# Fitting a minibinder to an anti-sigma factor antagonist

The starting design is a helical, 74-residue minibinder set against an anti-sigma factor antagonist from Bacteroidota. Every structure and every change in binding described here is a prediction, not a measurement.

Target: MHLQINEVAGNKVVAIEGRLDTTTYADLEKTLTNLFDEGCHNMILDCSAMDYVSSSGLRVFLMILKKIKSVGGSLVLCGLQPAIYNVFEISGFLSIFSIRDSLDQALNK

Starting binder: SDEEEDFKILEKIFKQIQKNRPKISKQQLRLILGAFEGFPNDDVEEAIKKISDKKQRDEFLKMLEEVEEEEENQ

Backbone model:
Amino acid sequence: MHLQINEVAGNKVVAIEGRLDTTTYADLEKTLTNLFDEGCHNMILDCSAMDYVSSSGLRVFLMILKKIKSVGGSLVLCGLQPAIYNVFEISGFLSIFSIRDSLDQALNK
Amino acid sequence: SDEEEDFKILEKIFKQIQKNRPKISKQQLRLILGAFEGFPNDDVEEAIKKISDKKQRDEFLKMLEEVEEEEENQ
Repeated sequence: MHLQINEVAGNKVVAIEGRLDTTTYADLEKTLTNLFDEGCHNMILDCSAMDYVSSSGLRVFLMILKKIKSVGGSLVLCGLQPAIYNVFEISGFLSIFSIRDSLDQALNK
Repeated sequence: SDEEEDFKILEKIFKQIQKNRPKISKQQLRLILGAFEGFPNDDVEEAIKKISDKKQRDEFLKMLEEVEEEEENQ
């Protein structure tokens, strides 16, 4: 799993590449927590290259959502691949996360 | 508050799971329930208790227990 971090239009964009699973979730959690602690409260998670997510990965998304909401920030996920989007749809995650089809759409809020 | 927000999140999720239960595979349900380890167990159990169907409540509680055991052993 690889993470790319950029700043675009006042948003921190974290691109997730590969598998977000039991062996990799801690790296993402640490990265997002460090960004949050540095004052980055407006984040976009670009999931277009993320081809797998485990329960531990979903817990990281819920953790950062809670942190950002607690300070009135914004969190957007984008580019969810079809099988992962289906999990979000049937679970109700679409009602608690802000989801966009692409990074361009996430940036145009 | 954080506790009120956590419970509202869980309540929304469980309402959708209950609504969509026939479309949700066992693997998908395990994936979703495994994500709740980041919430206090009391909040998760309280949200499940608001499900009106006893069979679904028992299923969700049993599966939550199984998922927690599997993650501990991995």

The binder's first helix lies along target I90, G92, F93 and I96. Its second rests L31 against target S54, S55, L58 and V87. Around these contacts, binder D6 forms a salt bridge with target K66, while binder E37 and E71 pair with target R59.

Each step edits the incumbent, the best design so far, and is judged against it. The starting design holds that title until it is beaten.

## The two contact helices

Problem: What does Q16E/I17M/F36L/E37L do across both helices?

Solution: It is expected to reduce affinity. Binder E16 and M17 touch target S91, and L36 reaches target F93. However, L37 cannot keep the salt bridge to target R59, and binder F39 leaves target L62 and K66. These losses may outweigh the gains.

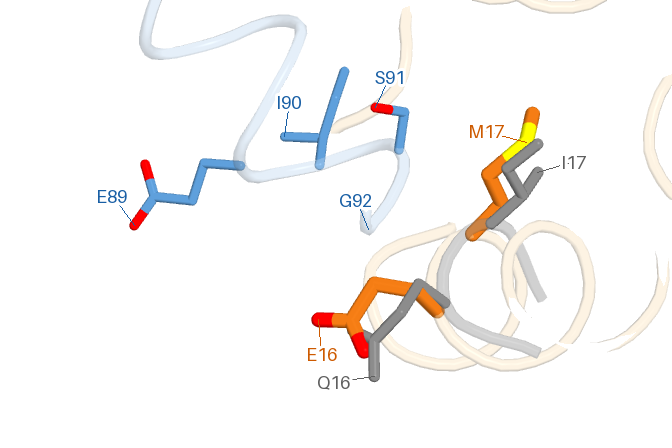
Q16E and I17M near target I90, S91 and G92, with old side chains gray, new ones orange and target residues blue. The close-ups each come from a single predicted structure, whose polar contacts are dashed; the text counts only contacts that most of the models share.

Problem: How does the second helix take R30E/G34A?

Solution: Predicted affinity decreases sharply, and no reliable complex emerges. Binder R30 only grazed target S55, while the G34 backbone hydrogen-bonded to target R59. Either the charge reversal or the added methyl could be responsible.

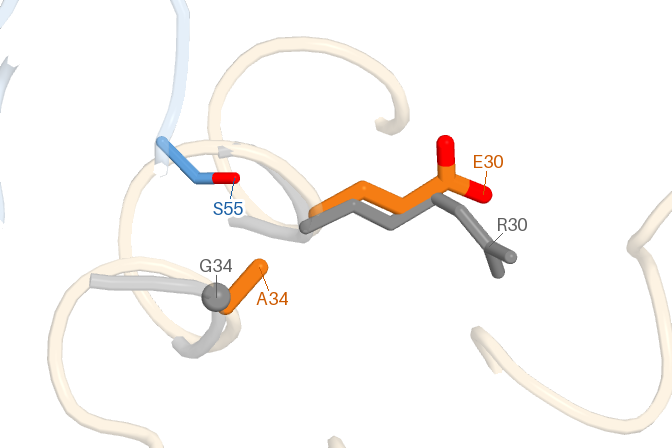
G34A and R30E beside target S55.

Problem: Is there room for Q16Y/I32Y/G34T/A35Q?

Solution: This is a much poorer predicted binder, with no dependable placement. All these side chains grow, including those at 32 and 35, which faced target S91 and L58. Crowding is a plausible cause.

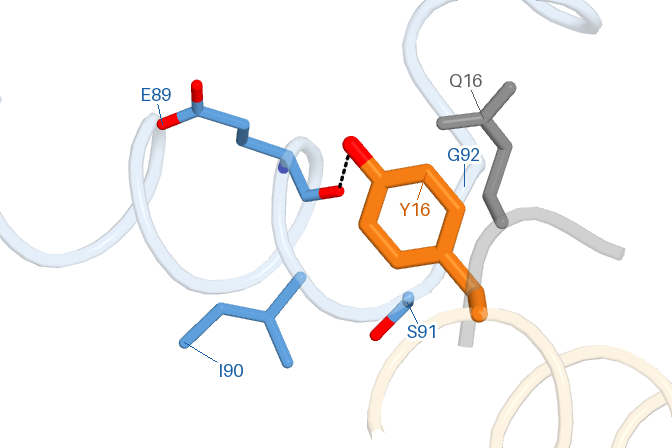
Q16Y near target I90, S91 and G92.

Problem: What about D2Y/I9L/I24F/A35I?

Solution: Predicted affinity is essentially unchanged. Binder I35 extends beyond target L58 to R59, L62 and F93, L9 adds target L62, and F24 adds target S91, while Y2 stays clear. Contacts from binder I13, Q28 and F39 are lost, perhaps cancelling the benefit.

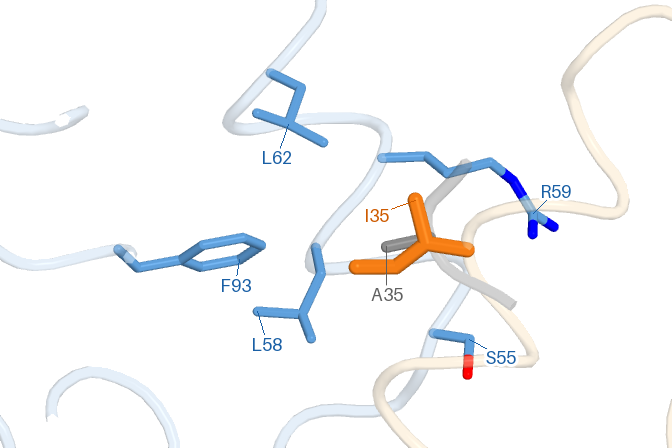
A35I among target L58, R59, L62 and F93.

## The second helix and the following loop

Problem: What follows from A35E/F39L?

Solution: The pair is predicted to impair binding severely, leaving the complex uncertain. Binder A35 touched target L58, and F39 covered target L62 and K66. Burying a carboxylate beside leucine would be costly, though losing the aromatic ring may also matter.

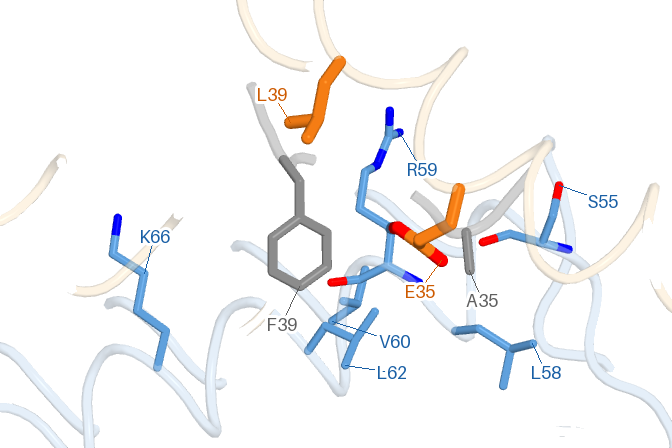
A35E and F39L near target L58, R59, L62 and K66.

Problem: How does I32Y/E37V fare?

Solution: It is expected to reduce affinity greatly, and the binder finds no convincing position. Tyrosine may be too large where I32 met target S91, and valine cannot reproduce the bridge from E37 to target R59.

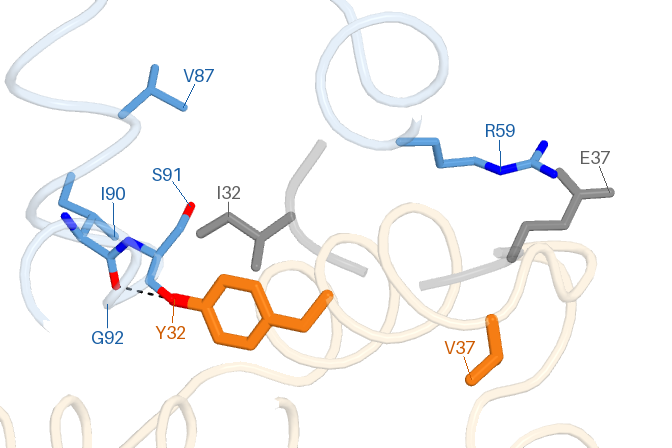
I32Y and E37V near target R59, I90 and S91.

Problem: Does N20H/I32M/A35Q/E37D suit this surface?

Solution: Predicted affinity falls steeply, with no trustworthy structure. The edits replace binder N20, which hydrogen-bonded to the backbone of target I90, shorten the acid facing target R59, and alter the packing at 32 and 35. Their effects cannot be separated.

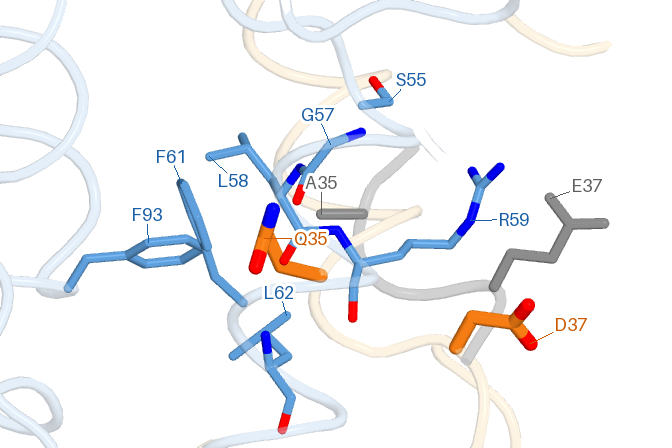
A35Q and E37D, laid onto the earlier design's pose, near target L58, R59 and L62.

Problem: What happens with D2S/K12V/I32V/A35H?

Solution: The result is a far poorer predicted binder whose placement is unresolved. Binder D2 had no stable contact, but K12 lay against target I96. Trimming K12 and I32 may remove packing, while histidine brings a polar ring toward target L58.

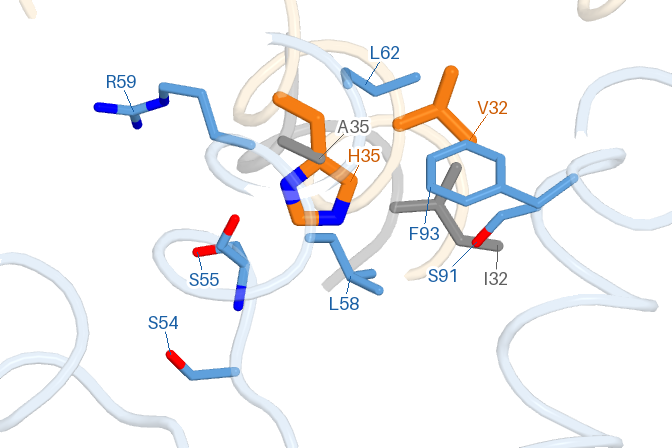
A35H and I32V near target L58, S91 and F93.

## The first helix and its neighbors

Problem: What is the effect of E3K/I13V/P22K/G34K?

Solution: Predicted binding stays about level. Binder V13 retains target F93 and I96, while K3 and K22 remain off the interface. K34 trades the backbone hydrogen bond to target R59 for packing on target S55, so glycine is apparently not essential there. Binder L31 loses its hydrogen bond, but F36 gains target L62 and F93.

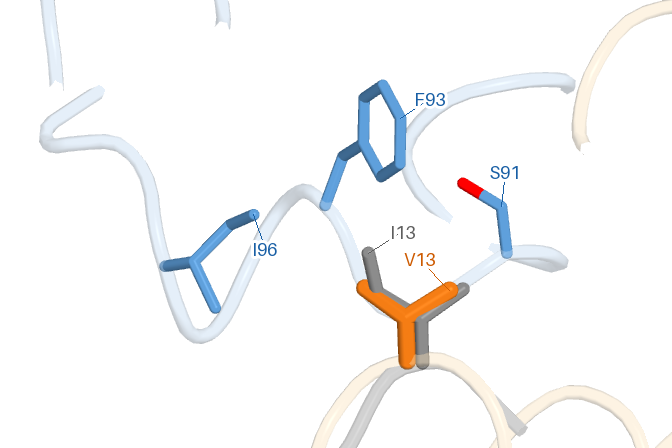
I13V beside target F93 and I96.

Problem: How does the binder respond to K12E/Q16D/I32A/E37S?

Solution: Predicted affinity decreases drastically, and no credible arrangement is found. Acids replace the residues touching target I96 and G92, possibly clashing in charge with nearby target E89. The smaller side chains at 32 and 37 would also give up packing and a salt bridge.

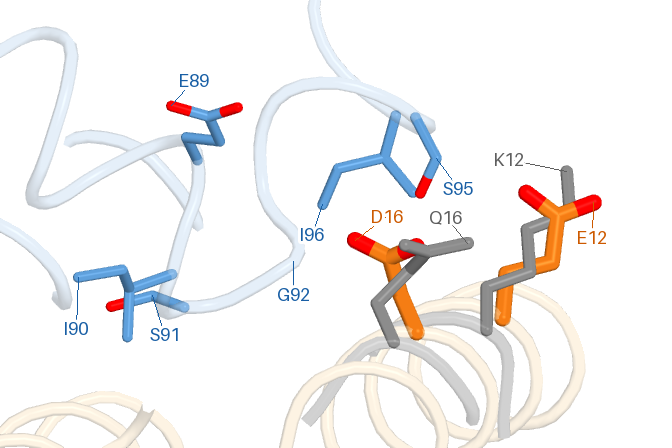
Q16D and K12E near target E89, G92 and I96.

Problem: What does E5Y/F39H bring?

Solution: It is predicted to impair binding. Binder E5 only brushed target K69, and Y5 now rests on target K66. H39, however, loses phenylalanine's hold on target L62 and K66, suggesting that this spot prefers a less polar ring.

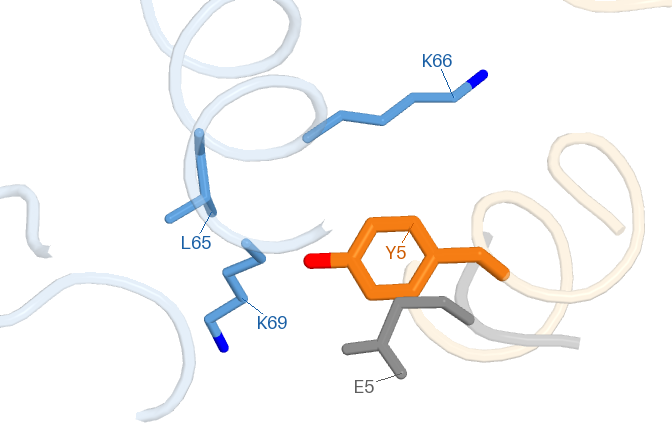
E5Y near target K66 and K69.

Problem: And Q16E/M63K, which includes an edit in the fourth helix?

Solution: This is a poorer predicted binder. E16 touches target G92 just as glutamine did, and binder position 63 stays off the interface, so contacts do not explain the result. Q16E also featured in the first step, which casts suspicion on the acid without isolating it.

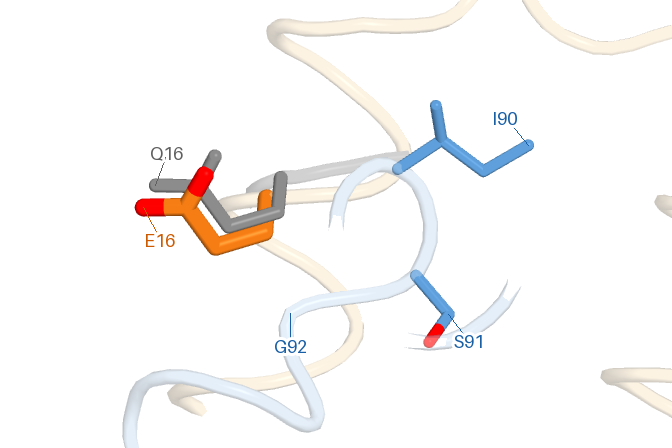
Q16E near target I90, S91 and G92.

## Hydrophobic faces of the helices

Problem: Can the second helix accommodate L31H/A35M?

Solution: The pair is expected to reduce affinity heavily, and the modelled complex becomes unreliable. Binder L31 nestled among target S54, S55, L58 and V87. Histidine probably fits that niche poorly, though the longer methionine at 35 could contribute.

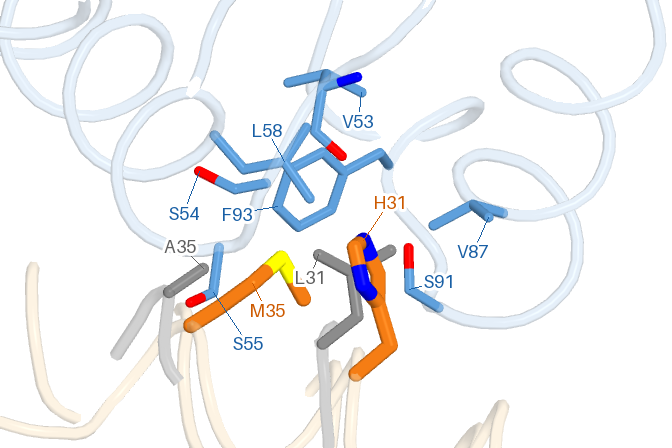
L31H and A35M near target S55, L58 and V87.

Problem: What comes of trimming the first helix with I13V/I17V?

Solution: Predicted affinity increases, and this becomes the incumbent. Binder V13 keeps target F93 but releases I96, while V17 firms up a marginal contact with target S91. Binder Q16, I32 and F36 gain target S91, I90 and L62, respectively. Smaller side chains may let the helices settle closer.

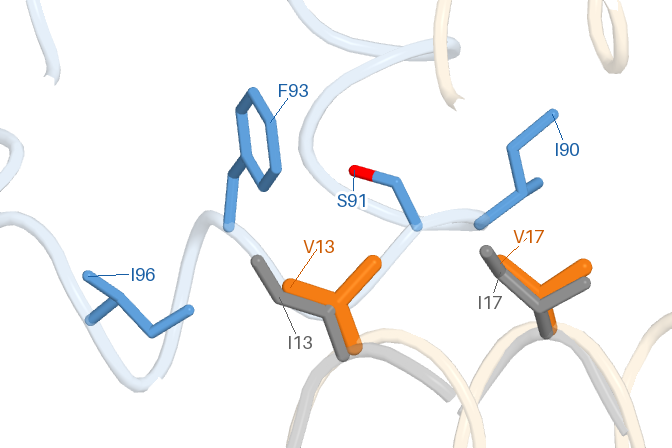
I13V and I17V near target S91, F93 and I96.

## The rim and the third helix

Problem: What does K23R/K50L do to this incumbent?

Solution: It is predicted to improve binding, so both edits are kept. Unlike lysine, binder R23 skims target N86, E89 and I90, and may feel attraction to E89. Position 50, in the third helix, remains away from the target. Such faint contacts offer little explanation.

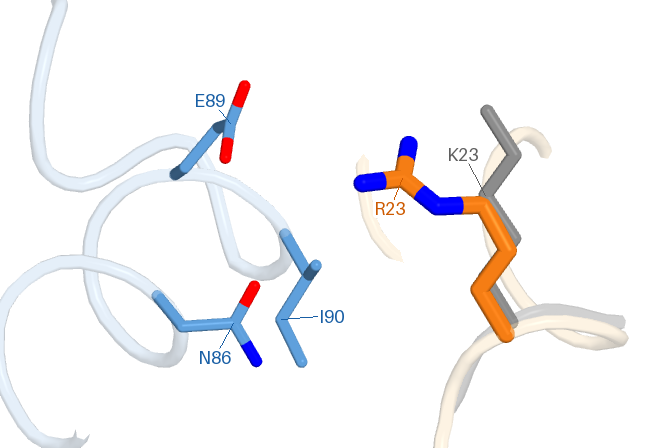
R23 from the K23R edit near target N86, E89 and I90.

Problem: How does E5D/F36W compare?

Solution: Predicted affinity decreases markedly, with no well-defined complex. In the incumbent, binder E5 bridges to target K69 and F36 touches target L62 and F93. Aspartate may be too short, or tryptophan too bulky.

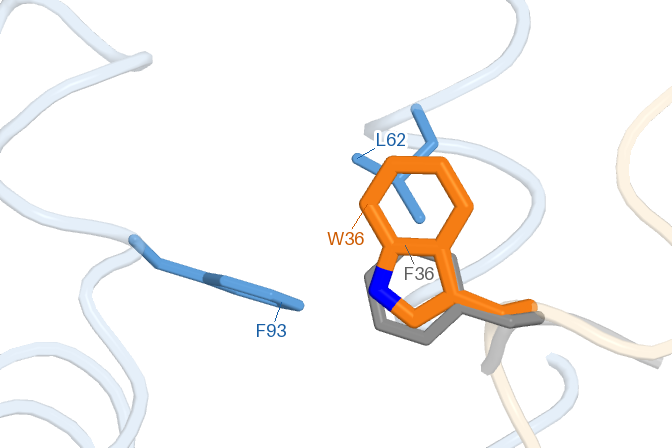
F36W beside target L62 and F93.

Problem: What about F36L/E37L/D43I/V44I?

Solution: It is expected to enhance affinity and takes over as incumbent. Contacts do not show why: binder L36 leaves target L62 and F93, L37 only grazes target R59, and I43 and I44 touch no target residue. Binder I9 and V17 also lose contacts. F36L/E37L appeared in the unfavorable first step, so background or partner edits seem to matter, perhaps through the binder's own fold.

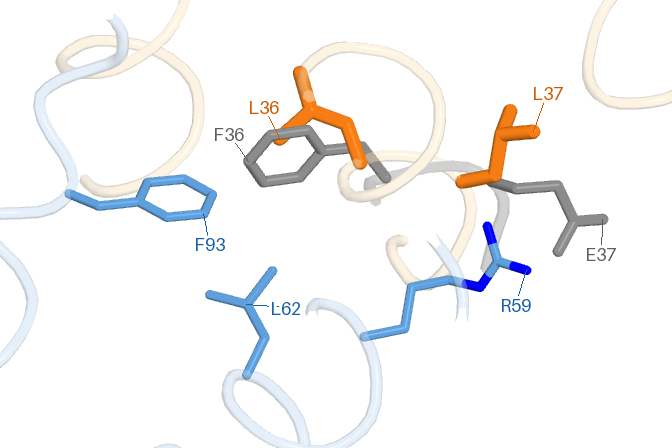
F36L and E37L near target R59, L62 and F93.

Problem: What do larger side chains, G38W/F39Y, do where the second helix ends?

Solution: Predicted affinity holds roughly steady, and the incumbent stays. Binder G38 hardly reached target R59, whereas W38 spreads over target R59, L62, M63 and K66. Y39 largely slips off target L62, which may offset that gain.

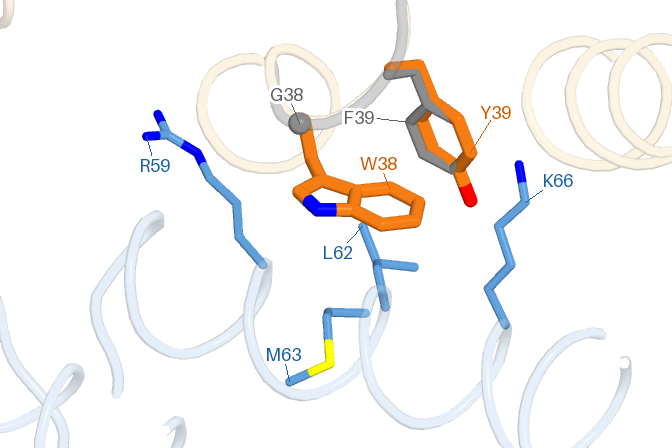
G38W and F39Y near target R59, L62, M63 and K66.

## The whole interface

The best design carries I13V/I17V/K23R/F36L/E37L/D43I/V44I/K50L. It is a far better predicted binder than the start, with a confidently modelled interface.

Final binder: SDEEEDFKILEKVFKQVQKNRPRISKQQLRLILGALLGFPNDIIEEAIKLISDKKQRDEFLKMLEEVEEEEENQ

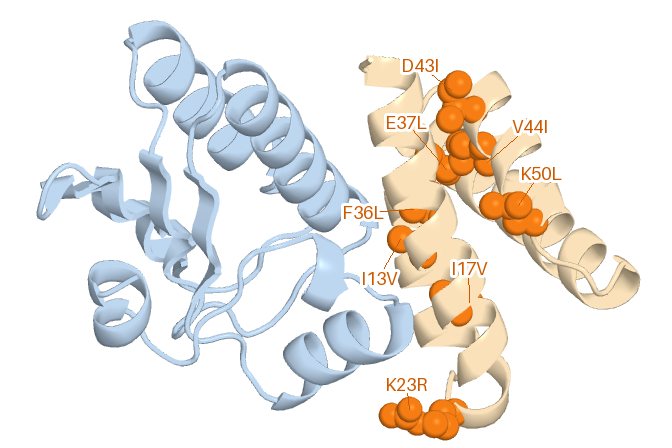
The final complex, with the target pale blue, the binder pale orange and side chains that differ from the start as orange spheres.

The predictions favor compact hydrophobic side chains at the center: binder L31 against target L58 and V87, I32 against target V87, I90 and S91, and alanine or possibly isoleucine at 35 against target L58. Valines suit 13 and 17 together, with V13 on target F93, while binder I9 and F39 cover target I96 and L62.

Around that center, the favored design keeps neutral amides at 16 and 20, with N20 bonding to the backbone of target I90. Binder acids E5, D6 and E71 pair with target K69, K66 and R59, while the acid at 37 appears dispensable.

The models argue against acids at 16, polar residues at 31 or 35, histidine at 39, tryptophan at 36 and replacing I32. Each was tried only alongside other edits, so these cautions are provisional. Extra contacts alone are no guarantee of better predicted affinity.